# Engineering a nanobody against the copper chaperone PCu(A)C

The target is the copper chaperone PCu(A)C from Aquabacterium, or possibly one domain of it.

Target sequence: MRRHHIAFSIALGLSFSAHAGSGHSHGDAHAVKALHGGVVSEAKHLTFELVPHTDNVTLHVRDHGQPVRAEGGSARLTLLSGAAKSSLDLRPSGVGQLSAPLQQPIAAGSKVVALVKLPGKSPTQVRFAIK

Starting nanobody, numbered sequentially along the chain: EVQLVESGGGQVETGGSLRLSCQASGSLSSITWIAWFRQRPGKEREFVATIWIEDSSTTYGSSVKGRFTISRDNAKSTVYLQMNSLKPEDTAVYYCYAVWSGSNSWGQGTQVTVSS

Folding the sequences together gives this model.
């Protein structure tokens, strides 16, 4: 009952290795490169990059390498650090980006689940592991 | 590139008031949000208040809510922090911080000292 909600994002590790869009050689699979020094995750043909600065957090969204229109969108982050859980709402803050100030830094080892809503796209859930 | 200059710091007695200013080098309309942070002696920098430029929505840190007010004046390209009912624990260097598309910037800070 529970774990079923987790499976749709957890399959992230398999999606790129299984099919044609990302190349077909086992040894040539490349992680999508971070452009802003953040943690990258992919879902629904989009690339998401979460950049946890000390005093703000920014989510970048790209479609085939190009920033998407973030205006009118939103993202809710659920931050999991050990037993602690909190949430934070991001608002559009530029082309292909959403951000918010942080009241406290996101600790290394935290897990972040982002629910991203963009105009013209289905809501998308992606996961990040803060190193 | 946006430059930020804080001013208005100084020494004040417990229970007093101060208003800090953060002047941006260009129009505020190019900025998405501006926040105040502070660093108390021996502590890490902490969040104080944020204002979103487009709609003036604001958020405050729990230790200052009800005592501090963030506001802006577009004509002067300035964001303010009105600090009322000051306490010794409000003693800190206060920093202005701006975020816009693709970038962010810190001011150099202004010292606030609240004496008993």
């Amino acid at each position: 009952m529970r774990r079923h909600h987790i499976a749709f994002s957890i399959a992230l590790g398999l999606s790129f290795s299984a099919h044609a869009g990302s190349g077909h050689s086992h040894g040539d699979a490349h992680a999508v490169k971070a452009l802003h020094g953040g943690v990258v995750s992919e879902a629904k043909h989009l690339t998401f990059e979460l950049v946890p600065h000390t005093d703000n957090v920014t989510l970048h969204v790209r479609d085939h390498g190009q920033p998407v229109r973030a205006e009118g969108g939103s993202a809710r982050l659920t931050l999991l650090s050990g037993a602690a859980k909190s949430s934070l709402d991001l608002r559009p803050s530029g082309v292909g980006q959403l951000s918010a100030p942080l009241q406290q830094p996101i600790a290394a080892g935290s897990k972040v689940v982002a629910l991203v809503k963009l105009p013209g796209k289905s809501p998308t859930q992606v996961r990040f592991a803060i190193k | 590139e946006v430059q930020l200059v804080e001013s208005g710091g100084g020494q004040v007695e417990t229970g007093g008031s101060l208003r800090l200013s953060c002047q941006a080098s260009g129009s505020l309309s190019s900025i998405t949000w501006i926040a105040w942070f502070r660093q108390r002696p021996g502590k890490e920098r902490e969040f104080v208040a944020t204002i979103w430029i487009e709609d003036s929505s604001t958020t405050y840190g729990s230790s200052v809510k009800g005592r501090f007010t963030i506001s802006r004046d577009n004509a002067k390209s300035t964001v303010y922090l009105q600090m009322n009912s000051l306490k010794p624990e409000d003693t800190a260097v206060y920093y202005c911080y701006a975020v816009w598309s693709g970038s962010n910037s810190w001011g150099q800070g202004t010292q606030v000292t609240v004496s008993s």

All structures and binding effects described here are computed rather than measured.

## CDR3 and CDR1 against the target's strands

Trial 1 makes the substitution G102L in CDR3. In terms of binding, the variant is predicted to be impaired. The backbone of binder G102 hydrogen-bonds to target Q97, whereas leucine only grazes that residue. Neighboring binder S101 also loses its contacts with target G94 and V95, suggesting that the loop accommodates a side chain poorly here. The starting design remains the parent sequence.

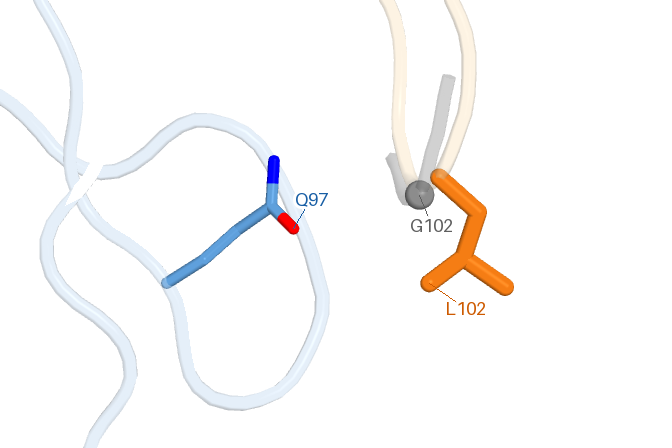
G102L beside target Q97, with the old side chain in gray, the new one in orange and target residues in blue. Here and below, any dashes link polar atoms that lie close in one sampled model; the description keeps to bonds found in a majority of the models.

Trial 2 tests W33F in CDR1. In short, better binding is expected. Phenylalanine keeps tryptophan's packing against target A100 and P101 but gives up target N56 and a hydrogen bond to target S99. Binder W52 now reaches the same alanine and proline, and binder G102 pairs backbone to backbone with target S93. Meanwhile, binder T32 loses its hydrogen bond to that serine, and binder S101 releases target G94 and V95. The smaller ring may let the surrounding loops settle into a better fit. W33F joins the parent sequence.

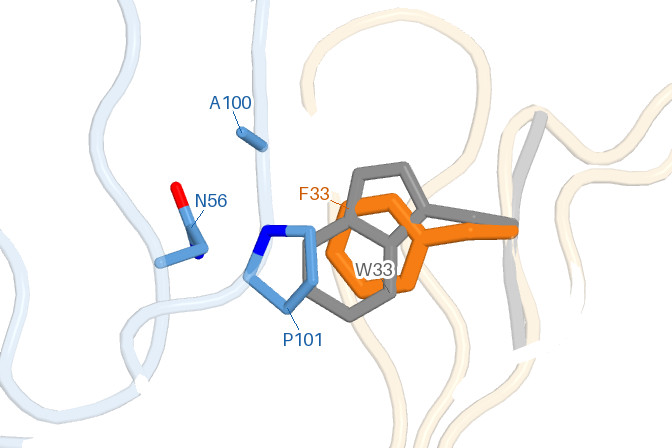
W33F with target N56, A100 and P101, the old binder overlaid on the new pose.

Trial 3 introduces S101V in CDR3. Given this substitution, the variant is expected to fall far short of the parent sequence in binding. Binder S101 makes a backbone hydrogen bond with target S93, but with valine the complex cannot be modeled reliably. A branched side chain may distort the loop, although there are no dependable contacts to confirm this.

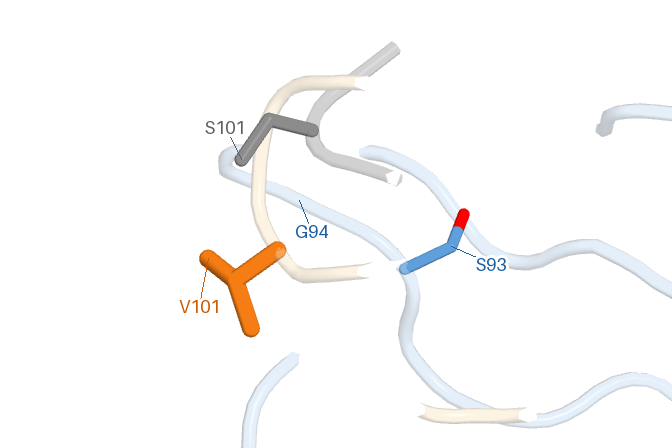
S101V near target S93 and G94.

## Around target R91 and S93

Trial 4 places S57I in CDR2. The predicted interaction loses much of its strength relative to the parent sequence. Serine hydrogen-bonds to target R91, while isoleucine hardly meets it, and the backbone bond from binder G102 to target S93 disappears. A hydrocarbon side chain is probably a poor replacement for a hydroxyl beside arginine's charged tip.

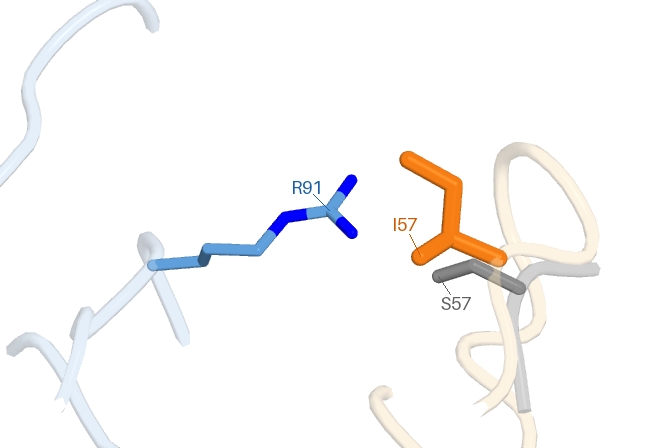
S57I beside target R91.

Trial 5 makes G102S in CDR3. Swapped into the parent sequence, it impairs predicted binding. Serine forms a hydrogen bond to target Q97 in place of glycine's backbone pairing with target S93. Glycine can adopt backbone angles that are unfavorable for other residues, which may explain why even a small side chain carries a cost.

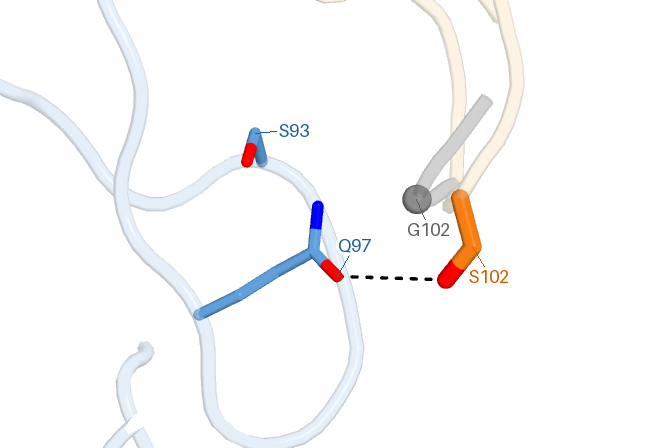
G102S with target S93 and Q97.

Trial 6 examines S57Y in CDR2. The prediction is sharply reduced binding. Tyrosine rests against target R91 without serine's hydrogen bond. Binder S101 and G102 lose their backbone pairing with target S93, although binder T32 regains a bond there, and binder E54 approaches the like-charged target E71. Taken with isoleucine, this suggests that binder position 57 needs to be small as well as polar.

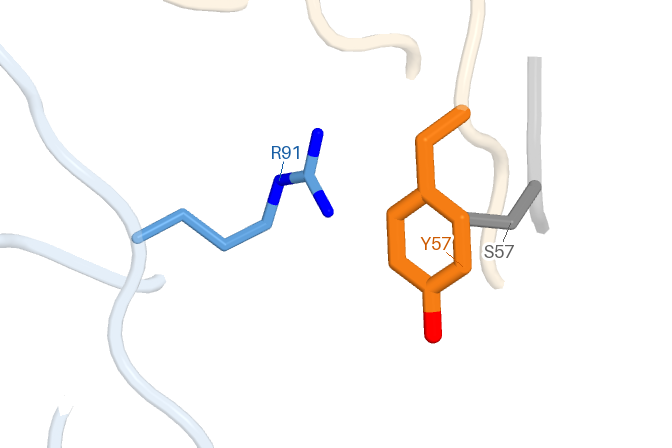
S57Y beside target R91.

Trial 7 tests T32Q in CDR1. The variant's computed binding is severely impaired. Threonine lies against target S93, whereas the glutamine variant has no reliable placement on the target. The longer side chain may not fit, but the cause remains uncertain.

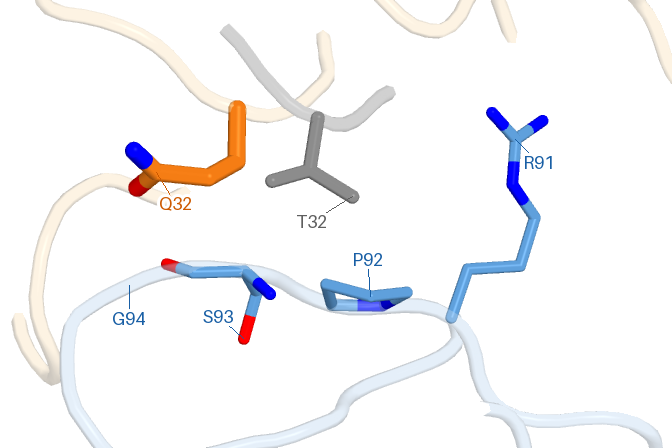
T32Q alongside target R91, P92, S93 and G94.

## The surface from target N56 to P101

Trial 8 introduces V99I in CDR3. With this substitution, the variant is expected to surpass the parent sequence in binding. Valine packs against target N56, and isoleucine keeps that contact while extending to target S99. The extra carbon plausibly fills spare room, outweighing the loss of the backbone bond between binder S101 and target S93. The parent sequence now carries W33F and V99I.

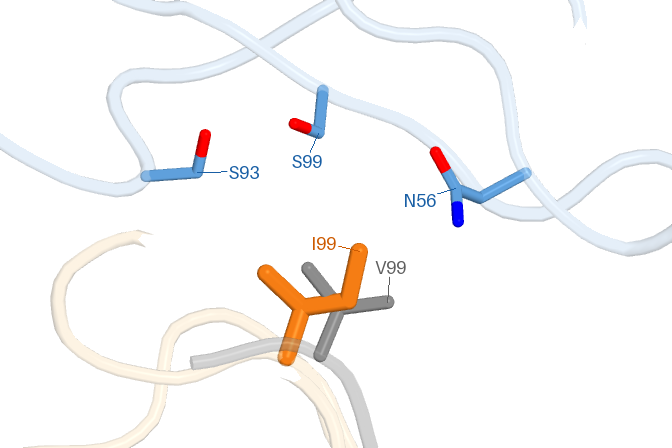
V99I among target N56, S93 and S99.

Trial 9 makes F33M in CDR1. The modeled interaction is far weaker than that of the parent sequence. Phenylalanine covers target A100 and P101, but methionine touches only the proline. Packing is also lost between binder Y97 and target D55, and between binder I99 and target N56. Hydrophobicity alone seems insufficient, perhaps because a flat, rigid ring seats better against proline than a flexible chain does.

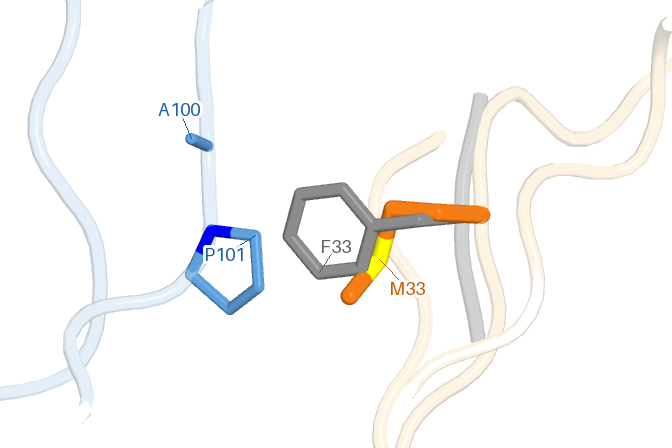
F33M beside target A100 and P101.

Trial 10 tests F33R. Placed in the parent sequence, it greatly weakens predicted binding. No trustworthy model of the complex emerges, so the new contacts are unknown. Arginine's charge is presumably ill suited to the nonpolar target A100 and P101 that phenylalanine covers.

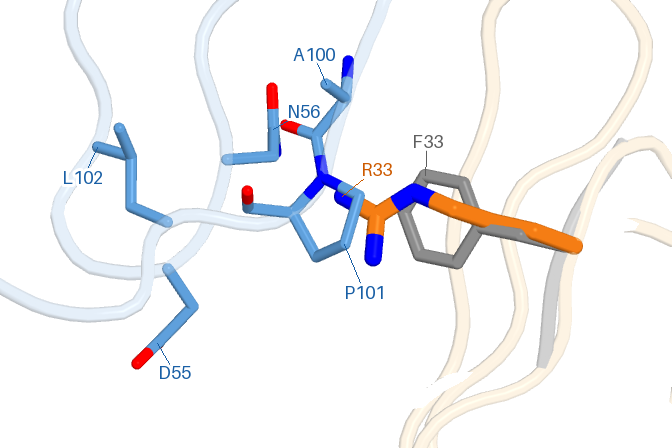
F33R overlaid on the earlier design's pose, with target D55, N56, A100, P101 and L102.

## CDR2 and CDR3 along target R91 to P101

Trial 11 examines E54D in CDR2. The prediction is essentially no effect on binding. Glutamate forms a salt bridge with target R91, and aspartate preserves it while also packing against the arginine. Charge appears to matter more than length here. The parent sequence keeps E54.

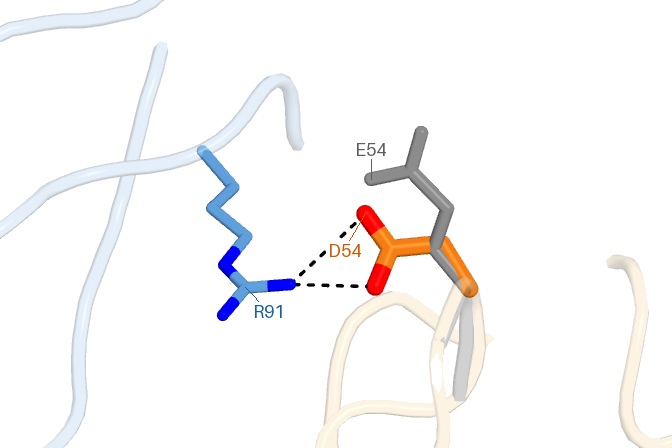
E54D beside target R91, the old binder overlaid on the new pose.

Trial 12 introduces I99H in CDR3. In predicted binding, the variant is heavily impaired. Histidine still lies against target S99 and adds a hydrogen bond to it, but lacks isoleucine's contact with target N56. Binder T32 and G102 also lose their bonds to the backbone of target P92 and S93, respectively. The polar ring probably fits less well than a branched aliphatic chain, so a local gain comes with wider losses.

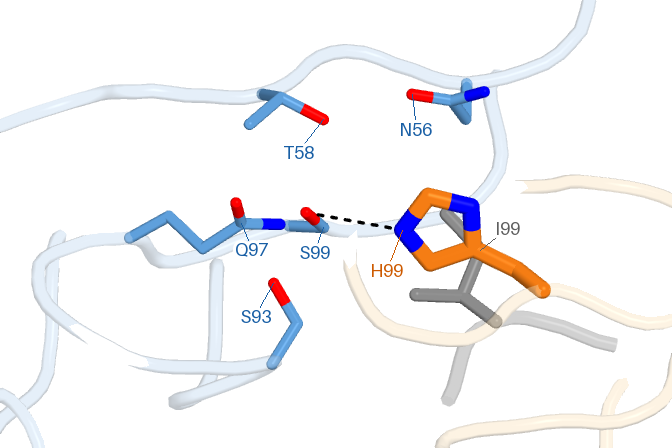
I99H among target N56, T58, S93, Q97 and S99.

Trial 13 makes W52F in CDR2. Put briefly, little change in binding is expected. Either ring packs against target R91, A100 and P101, so the smaller aromatic apparently suffices. Added contacts, from binder T32 to target R91 and binder A35 to target P101, bring no clear benefit. The parent sequence keeps W52.

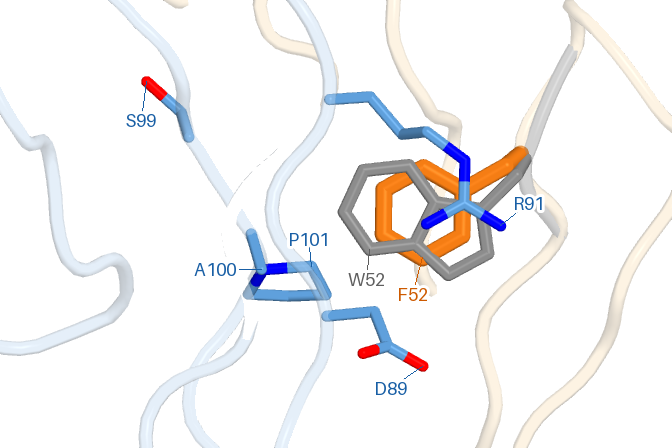
W52F with target D89, R91, S99, A100 and P101, the old binder overlaid on the new pose.

Trial 14 repeats G102L, now alongside W33F and V99I. In this setting, the variant is expected to bind far less well than the parent sequence. Leucine packs against target Q97 but forfeits glycine's backbone bond with target S93, which pairs with binder S101 instead. As with serine, contact with target Q97 does not seem to make up for the loop shape that glycine allows.

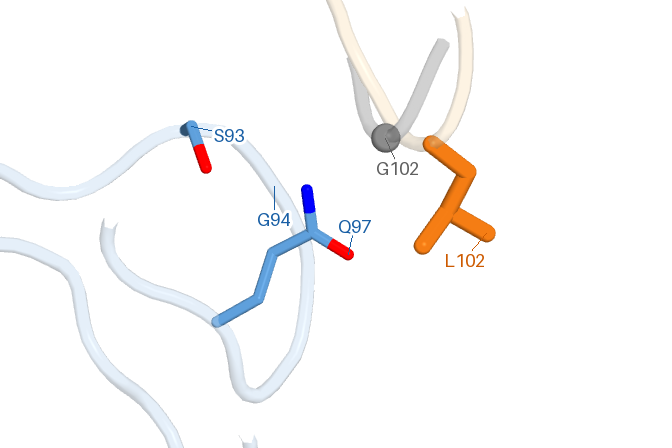
G102L with target S93, G94 and Q97.

## Side chains of CDR1 and CDR2

Trial 15 tests F33Y in CDR1. The computed interaction loses a great deal of strength against the parent sequence. Tyrosine retains the packing with target A100 and P101, so the ring's own contacts do not explain the result. Elsewhere, binder T32 loses its bond to target P92, while binder Y97 and I99 stop packing against target D55 and N56, respectively. Accommodating the added hydroxyl may shift the binder.

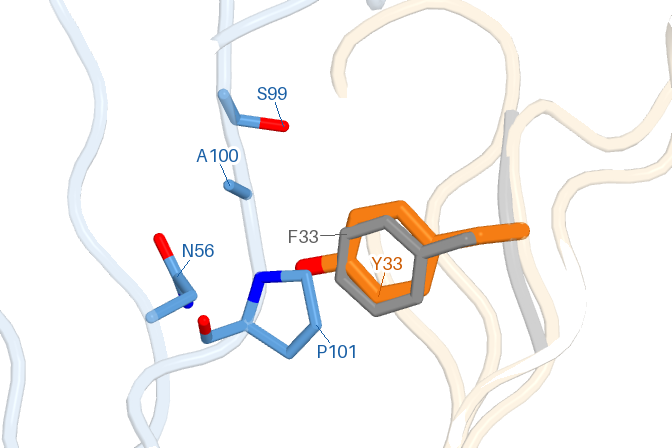
F33Y among target N56, S99, A100 and P101.

Trial 16 introduces F33K. Substituted into the parent sequence, lysine is predicted to impair binding severely. Phenylalanine's fit against target A100 and P101 gives way to a complex too uncertain to interpret. As with arginine, the likely difficulty is burying a charge against a nonpolar surface.

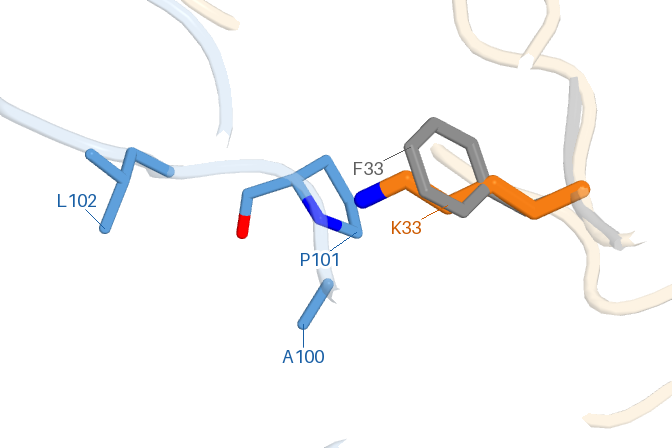
F33K overlaid on the earlier design's pose, with target A100, P101 and L102.

Trial 17 examines E54R in CDR2. The prediction is reduced binding. Reversing the charge exchanges a salt bridge with target R91 for one with target E71. Since aspartate is tolerated here, pairing an acid with target R91 appears to be the more useful arrangement.

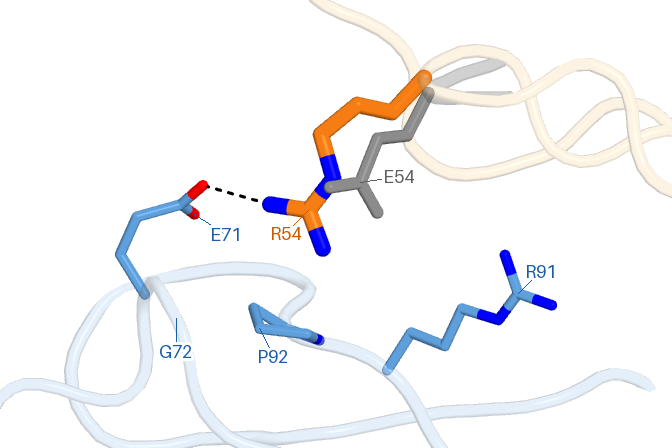
E54R with target E71, G72, R91 and P92.

## The interface as a whole

The best design carries W33F and V99I. It is predicted to bind far better than the starting nanobody, and its interface is modeled with confidence.

Final sequence: EVQLVESGGGQVETGGSLRLSCQASGSLSSITFIAWFRQRPGKEREFVATIWIEDSSTTYGSSVKGRFTISRDNAKSTVYLQMNSLKPEDTAVYYCYAIWSGSNSWGQGTQVTVSS

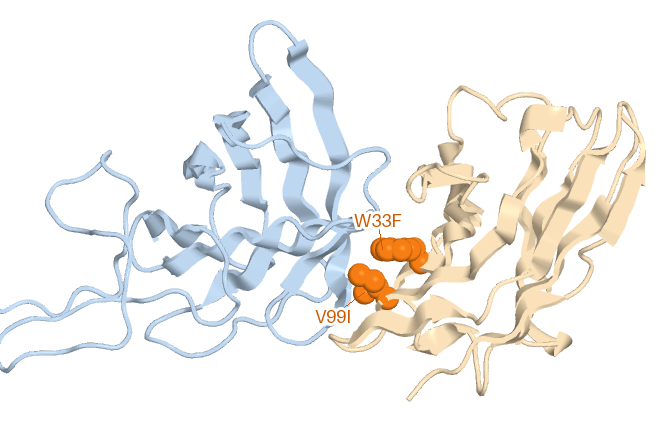
The final complex, with the target in pale blue, the binder in pale orange and the side chains changed by W33F and V99I as orange spheres.

The predictions favor aromatic packing over target A100 and P101. Binder position 33 does best with phenylalanine: tryptophan is less suitable, and methionine, tyrosine, arginine and lysine are much poorer. Binder position 52 accepts either tryptophan or phenylalanine. Nearby, target N56 and S99 favor a branched aliphatic residue at binder position 99, with isoleucine ahead of valine and histidine best avoided.

Around target R91, the favored binder has an acid at position 54 and a small, polar serine at 57, rather than a positive charge at the former or bulk at the latter. Binder D55 also forms a salt bridge with this arginine. The binder's F37, R45, Y97 and W106 meet target D55, and its F47 and T50 rest on target P101, although these supporting contacts are untested by substitution.

Along target P92 and S93, the predictions favor keeping the binder's compact T32, S101 and G102, which appear to let the loops hydrogen-bond to the target's backbone. Larger side chains are best avoided here, even when they offer a new contact of their own.